# Minibinder variants against a Weissella DUF2969 domain-containing protein

The target was a DUF2969 domain-containing protein from Weissella.

Target sequence: MAARKNKAIDVEINDLGHQVSEVKINKNVLGQIDESASPIKVQMGANRKQMVHTFDEGVEVLIAEYNLHH

Starting binder sequence: STLYFNLKAFKYTADTLIGMQATVMAYLRNARDPEDKRGLRNNLREVLSKIEDYFKKNGFKEDDPLDRRLLRVKKEIKEYLAKNQ

Predicted starting complex, target first:
Amino acid sequence: MAARKNKAIDVEINDLGHQVSEVKINKNVLGQIDESASPIKVQMGANRKQMVHTFDEGVEVLIAEYNLHH
Amino acid sequence: STLYFNLKAFKYTADTLIGMQATVMAYLRNARDPEDKRGLRNNLREVLSKIEDYFKKNGFKEDDPLDRRLLRVKKEIKEYLAKNQ
């Protein structure tokens, strides 16, 4: 079993205005979290949306989606 | 050998700092390796320091819901770190 595990992960959080945040991990745009919507809207690419109740849930949705496909 | 984040934003505003905390916490809640947990706790200390710098530079605007939310995030980080040394 390898003892060494992993490395630095680049995390970039950007305010896009209008209560929209963008999350990027290792230069990949995971998506946007739109807090102007109620419930909060998570946008994952052009065709995928999910509604959540908190910003923290939104971040977790984006990370889970990223891990499933990368 | 340790998972940790390079945290970046174009501007270190209240909402980007909240986002950084949320991202670190998402990974920390799911981490199993004690060394990964230690690295991610160091990232929380980094976010805490950035929040303190934010308030030092900008003051606390009691009427601003983002400042109030950021203050709650500061308390959450401190409480977490106190319990998870």
């Amino acid at each position: 079993m390898a003892a060494r595990k992993n490395k630095a992960i680049d995390v970039e959080i950007n305010d896009l205005g209008h209560q929209v945040s963008e999350v990027k991990i290792n230069k990949n745009v995971l998506g946007q979290i739109d807090e102007s919507a109620s419930p909060i809207k998570v946008q994952m690419g052009a065709n995928r949306k999910q509604m959540v109740h908190t910003f923290d849930e939104g971040v977790e949705v984006l990370i889970a989606e990223y891990n499933l496909h990368h | 050998s340790t998972l940790y984040f390079n945290l970046k934003a174009f501007k270190y505003t209240a909402d980007t700092l909240i986002g950084m905390q949320a991202t670190v916490m998402a990974y920390l809640r799911n981490a199993r390796d004690p060394e990964d947990k230690r690295g991610l706790r160091n990232n929380l200390r980094e976010v805490l320091s950035k929040i303190e710098d934010y308030f030092k530079k900008n003051g606390f605007k009691e009427d601003d819901p983002l400042d109030r939310r950021l203050l709650r995030v500061k308390k959450e980080i401190k409480e977490y770190l106190a319990k998870n040394q």

All structures and outcomes described here were computed rather than measured, and real binding may differ.

## Variant 1: L7Y+K8E

In the binder's first strand, Leu7 rested against target Val11, while Lys8 touched target Glu12 and paired its backbone with Val11 and Ile13. With L7Y+K8E, predicted binding came out weaker than for the starting design, which remained the running best. The variant could not be placed reliably on the target. Tyrosine may have crowded Val11, or glutamate may have been repelled by target Asp10 and Glu12.

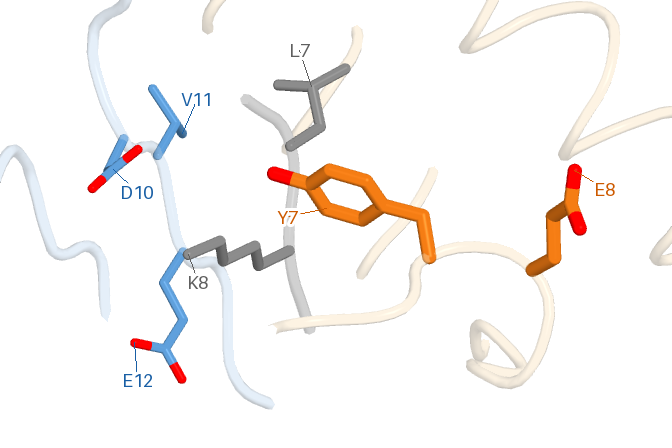
L7Y+K8E laid onto the earlier design's pose, with old side chains in gray, new ones in orange, and target Asp10, Val11 and Glu12 in blue. Each close-up shows one of several predicted models, with close polar atoms joined by dashes; the text goes by what most predictions agree on, which may be fewer bonds.

## Variant 2: N6R

Binder Asn6, in the same strand, hydrogen-bonded to target Asp10 and paired its backbone with Ile9 and Val11. Introducing N6R left the binder an essentially unchanged partner in the prediction, and the mutation was not kept. Arg6 preserved the pairing, touched target Ala8 and formed a salt bridge with Asp10. That bridge may have been worth little more than the hydrogen bond it replaced.

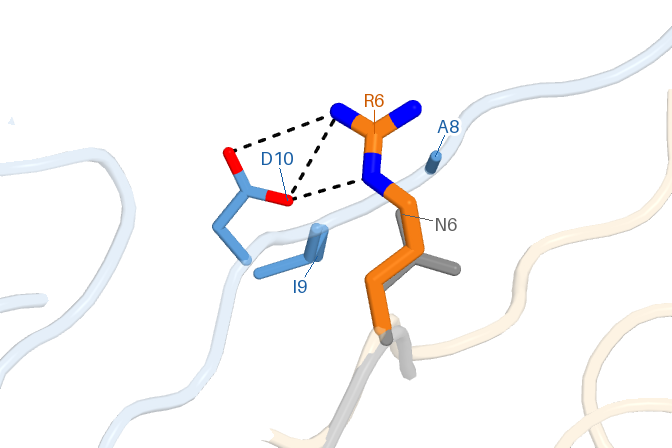
N6R beside target Ala8, Ile9 and Asp10.

## Variant 3: F10K

Binder Phe10, in the loop after the strand, lay against target Asn14 and made a backbone hydrogen bond to it. The F10K variant was predicted to perform better than the running best and took its place. Lys10 kept the same contacts, and binder Lys8 gained a salt bridge with target Asp10. Lysine probably suited this polar, acidic stretch of the target better than a hydrophobic ring did.

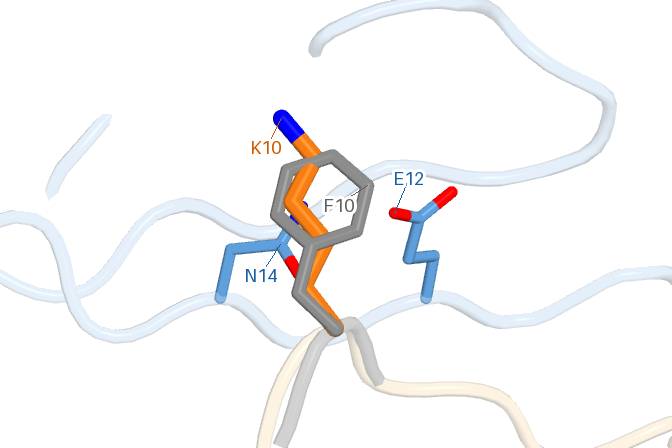
F10K with target Glu12 and Asn14.

## Variant 4: T16A+G19L

In the binder's first helix, Thr16 sat against target Ile13 and Asn14, and Gly19 only grazed target Ile13 and Phe55. With T16A+G19L, computed binding was weaker than for the running best. No dependable model of the complex emerged. Alanine may have given up useful packing, or leucine may have overfilled a spot where glycine let the helix approach closely.

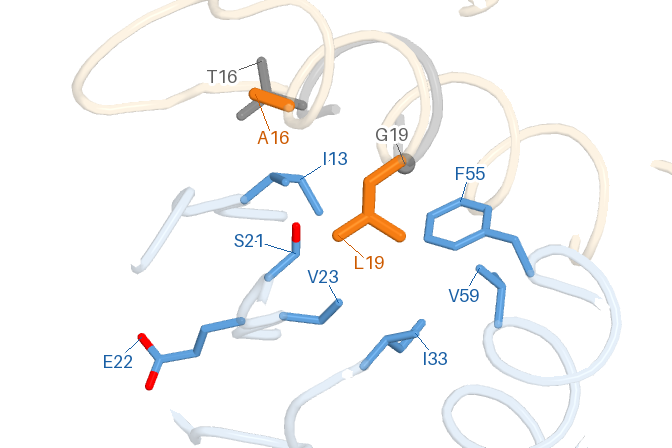
T16A+G19L among target residues including Ile13, Val23, Ile33, Phe55 and Val59.

## Variant 5: G19L+A26H

This variant paired the mutation of binder Gly19, near target Ile13 and Phe55, with one at Ala26, which met target Glu60 two helical turns further on. G19L+A26H was predicted to make the binder a far looser partner, and its position on the target was uncertain. Larger side chains on this face plausibly held the helix away. Both variants containing G19L fared worse, which cast suspicion on it, although it was never tested alone.

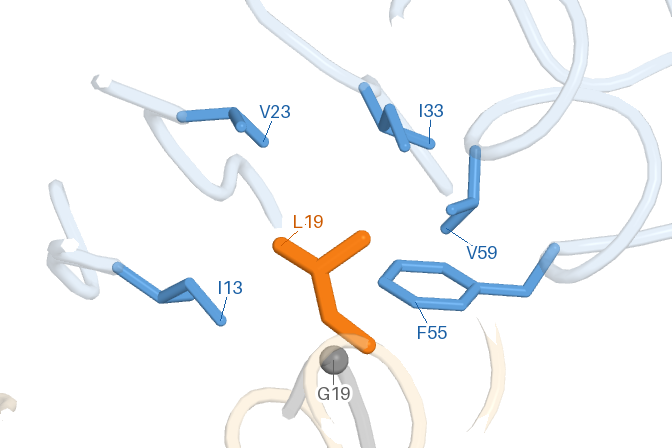
G19L with target Ile13, Val23, Ile33, Phe55 and Val59.

## Variant 6: T2N

Binder Thr2, at the start of the strand, made only glancing contact with target Asn6 and Lys7. In the prediction, the T2N variant performed on par with the running best and was not adopted. Asn2 merely brushed target Asn6, so exchanging these small polar residues apparently added nothing by itself.

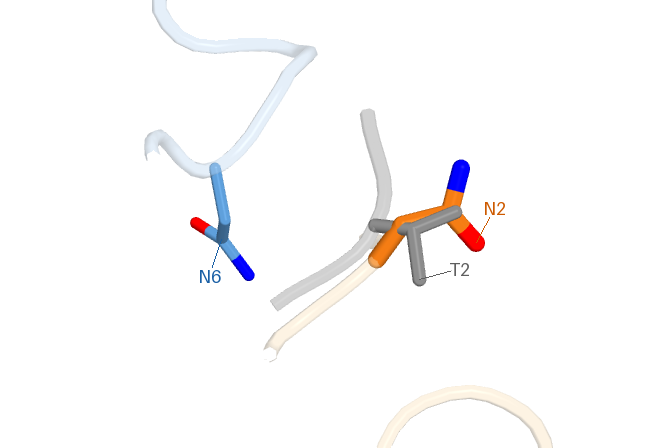
T2N near target Asn6.

## Variant 7: T2N+F5L

Binder Thr2 lay at the fringe of target Asn6 and Lys7, whereas Phe5, in mid-strand, pressed against target Ile9 and Val11. With T2N+F5L, predicted binding came out far stronger, and both mutations joined F10K in the running best.

Leu5 still contacted Ile9 and Val11, and Asn2 now paired its backbone with target Lys7. Binder Thr16 reached target Asp15, binder Tyr27 reached target Ile9, and binder Glu35 formed a salt bridge with target Arg4, while binder Lys8 lost its bridge to Asp10. Because T2N alone had been neutral, the gain appeared to require F5L, either by itself or together with Asn2. The smaller leucine may have let both strand and helix settle closer to the target.

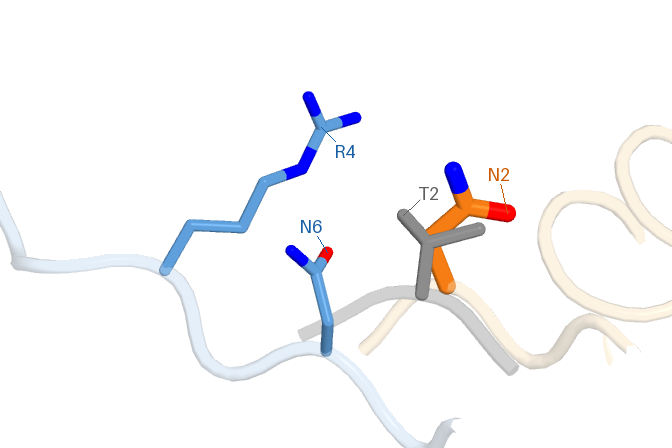
T2N with target Arg4 and Asn6.

## Variant 8: D15R

Binder Asp15, early in the first helix, touched the target's own Asp15 and also lay close to the negative charge of target Glu35. Introducing D15R made the binder a far tighter predicted partner, and this became the running best.

Arg15 formed a salt bridge with target Glu35 and lay along target Asp15 and Gln19. Binder Thr13 gained a hydrogen bond to target Asp15, and the bridge from binder Glu35 to target Arg4 disappeared. The likely source of the gain was the replacement of charge repulsion by attraction at this acidic patch.

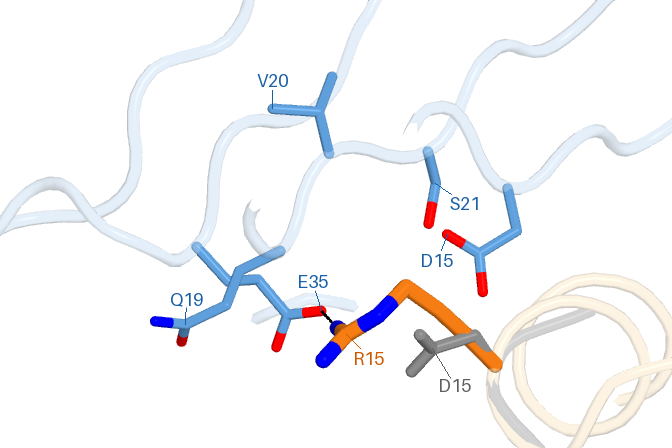
D15R with target Asp15, Gln19, Val20, Ser21 and Glu35.

## Variant 9: Y27F

Binder Tyr27, late in the first helix, covered target Ile9, Ile25 and Ile63. The Y27F variant was computed to perform on par with the running best, so tyrosine stayed. Phe27 kept those contacts and added target Tyr66. Binder Ala26 reached target Ile63, while binder Thr23 left target Val11. The hydroxyl group seemed dispensable on this hydrophobic surface.

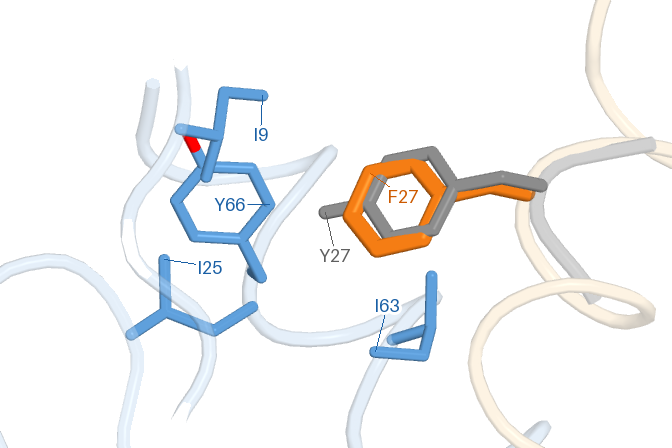
Y27F against target Ile9, Ile25, Ile63 and Tyr66.

## Variant 10: N2L+L3Y

In the running best, binder Asn2 paired its backbone with target Lys5 and Lys7, and binder Leu3 leaned on target Lys7 and Ile9. With N2L+L3Y, modelled binding came out about equal, and neither mutation was kept. Leu2 instead touched target Met1 and Ala3, and Tyr3 made a backbone hydrogen bond to target Arg4. Binder Tyr4 lost its pairing with Lys7 but gained packing against Ile9, while binder Thr23 and Tyr27 parted from target Val11 and Ile9, respectively. The new contacts may have offset those lost.

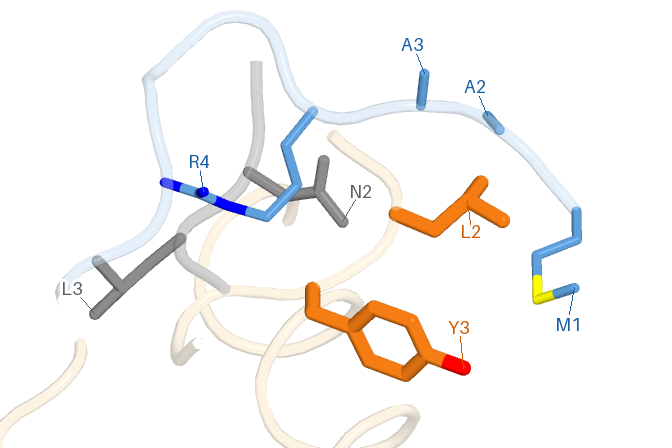
N2L+L3Y, with the old binder laid onto the new pose, near target Met1, Ala2, Ala3 and Arg4.

## Variant 11: D36S

Binder Asp36, in the second helix, had no lasting contact with the target. D36S was predicted to leave the binder an unchanged partner and was not retained. Ser36 likewise made no stable contact, as expected of a position outside the interface.

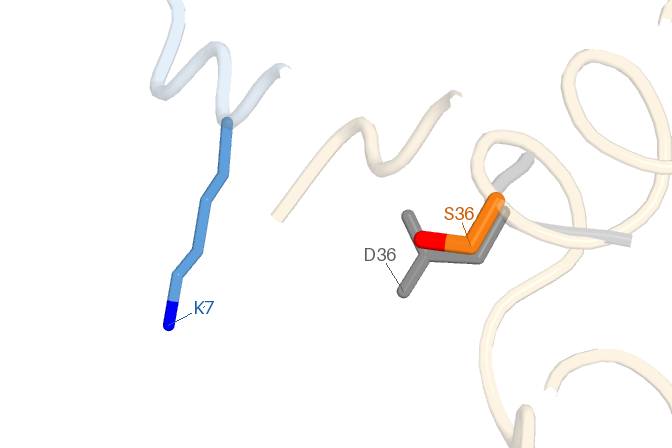
D36S with target Lys7.

## Variant 12: Y27V

This mutation removed the ring with which binder Tyr27 met target Ile9, Ile25 and Ile63. The Y27V variant performed on par with the running best in the prediction and was set aside. Val27 no longer reached the target consistently, and binder Leu5 lost contact with Ile9. The contacts did not explain why these losses cost so little.

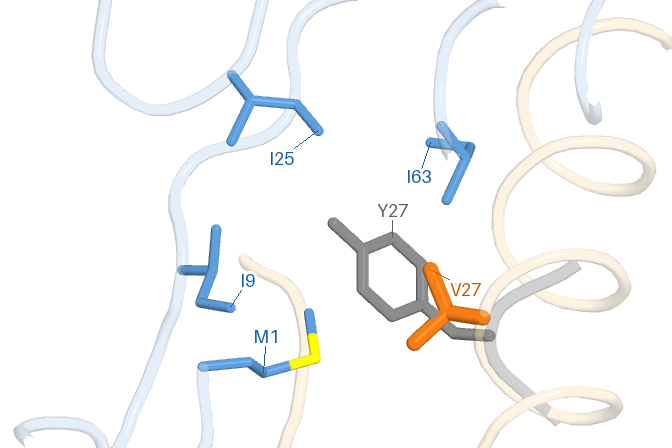
Y27V with target Met1, Ile9, Ile25 and Ile63.

## Variant 13: N6R

In the current running best, binder Asn6 still hydrogen-bonded to target Asp10 and paired with Ile9 and Val11. With N6R, predicted binding again came out about equal, and asparagine stayed. Arg6 kept the backbone pairing and formed a salt bridge with Asp10. Such bridges often gain little at a protein surface, where water competes for both charges.

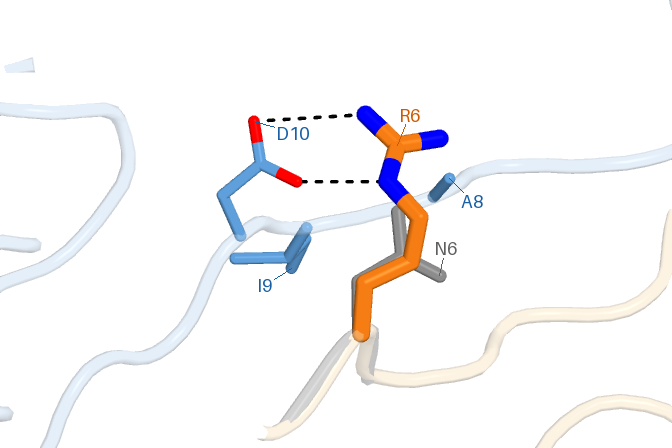
N6R alongside target Ala8, Ile9 and Asp10.

## Variant 14: T23I

Binder Thr23, midway along the first helix, touched target Val11. Introducing T23I gave a partner of about the same predicted strength, and it was not carried forward. Ile23 contacted target Val11, Ile13, Val23 and Val59, and binder Asn2 met target Asn6. However, binder Thr13 lost its hydrogen bond to target Asp15, and binder Lys10 came near the like charge of target Lys24. These changes may have cancelled the broader hydrophobic contact.

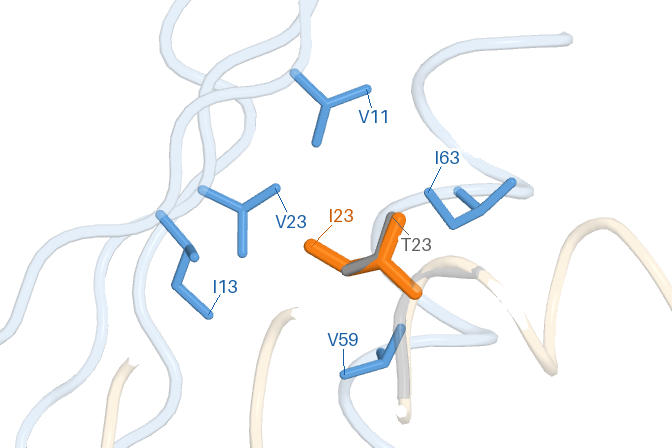
T23I among target Val11, Ile13, Val23, Val59 and Ile63.

## Variant 15: R15K+A26N

On the first helix, binder Arg15 bridged to target Glu35 and touched Asp15 and Gln19, while binder Ala26 sat against target Glu60. The R15K+A26N variant was predicted to perform far worse than the running best.

Lys15 kept the salt bridge but exchanged its other contacts for target Phe55. Asn26 touched target Ile63 and hydrogen-bonded to Asn67. Among other changes, binder Ile18 and Thr23 reached target Asp56 and Ile63, while binder Thr13 lost its hydrogen bond to target Asp15 and Thr16 its contact with Asn14. This pattern suggested a shifted helix, which either mutation could have caused.

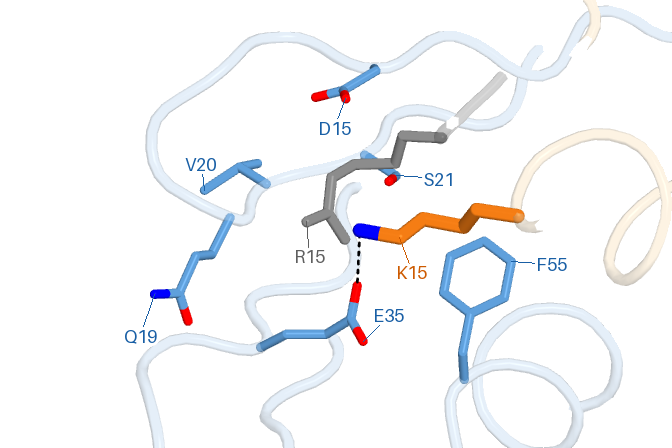
R15K with target residues including Asp15, Gln19, Glu35 and Phe55.

## Variant 16: N6I

Binder Asn6 offered target Asp10 a hydrogen bond that an isoleucine side chain cannot make. With N6I, computed binding was about equal to that of the running best, which was retained. Ile6 left Asp10 for target Ala8 but still paired with Ile9 and Val11. Since asparagine, arginine and isoleucine all behaved alike, this position probably contributed mainly through its backbone.

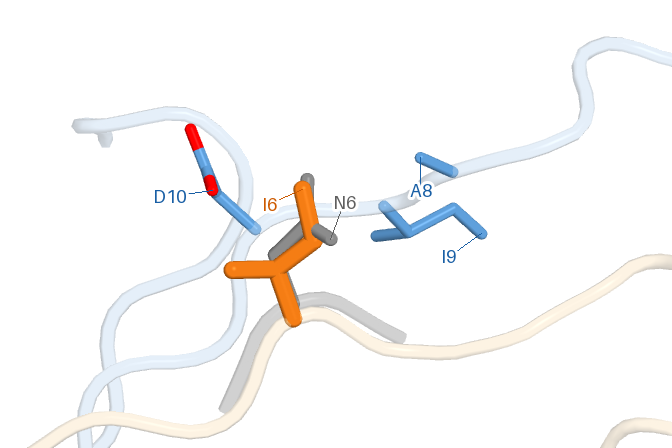
N6I beside target Ala8, Ile9 and Asp10.

## Variant 17: K10R

Binder Lys10, in the loop, touched target Asn14 and made a backbone hydrogen bond to it. K10R left the binder an unchanged partner in the prediction, so lysine remained. Arg10 reproduced those contacts, suggesting that either long, positively charged side chain suited the site.

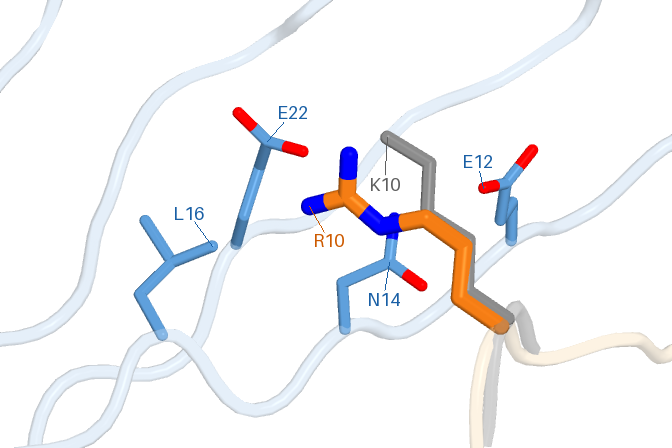
K10R with target Glu12, Asn14, Leu16 and Glu22.

## Variant 18: A9P+R41I

Binder Ala9, just past the strand, lightly brushed target Glu12, Ile13 and Asn14, while Arg41 in the second helix made no persistent contact. The A9P+R41I variant was predicted to perform worse than the running best. Neither new residue engaged the target steadily. Binder Lys8 lost its backbone bond to target Ile13 and turned from Glu12 to form a salt bridge with Asp10, and binder Asn2 lost its pairing with target Lys5. Proline's rigid backbone may have distorted the strand's end, although an effect of R41I on the fold could not be excluded.

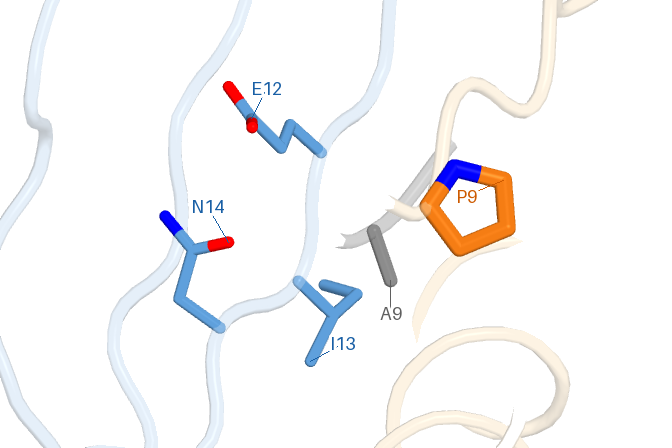
A9P near target Glu12, Ile13 and Asn14.

## Final design: T2N+F5L+F10K+D15R

The overall best was variant 8, carrying T2N+F5L+F10K+D15R. It was predicted to bind far better than the starting design, and its interface was modelled with confidence.

Final binder sequence: SNLYLNLKAKKYTARTLIGMQATVMAYLRNARDPEDKRGLRNNLREVLSKIEDYFKKNGFKEDDPLDRRLLRVKKEIKEYLAKNQ

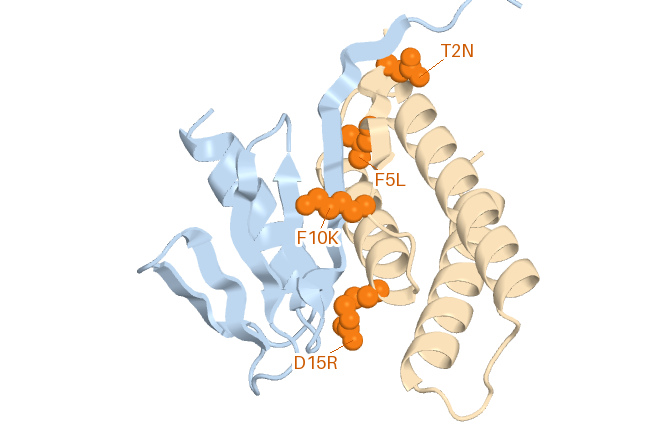
The final complex, with the target in pale blue, the binder in pale orange, and the side chains changed by T2N+F5L+F10K+D15R as orange spheres.

## What the predictions favored

The predictions favored a binder whose residues 2 to 8 paired, backbone to backbone, with the target strand from Lys5 to Ile13. Leucines at binder positions 3, 5 and 7 covered target Ile9 and Val11, with leucine preferred to phenylalanine at position 5 when Asn2 was present. Positive charge suited two binder sites: lysine or arginine at position 10, beside target Asn14, and arginine at position 15, facing target Asp15 and Glu35.

The binder's first helix laid Thr16, Ile18, Met20, Ala22 and Thr23 across target Val11, Ile13, Phe55 and Val59. Binder Arg29 and Arg69, which were never varied, formed salt bridges with target Glu60 and Glu35, respectively. Positions 6, 23, 27 and 36 tolerated the replacements tried, and extra contacts alone did not ensure stronger predicted binding.

The clearest features to avoid were an acidic residue at binder position 15 and phenylalanine at position 10. Larger residues in place of Gly19 or Ala26, proline at position 9, and L7Y+K8E also appeared unfavorable, although that evidence came only from paired mutations.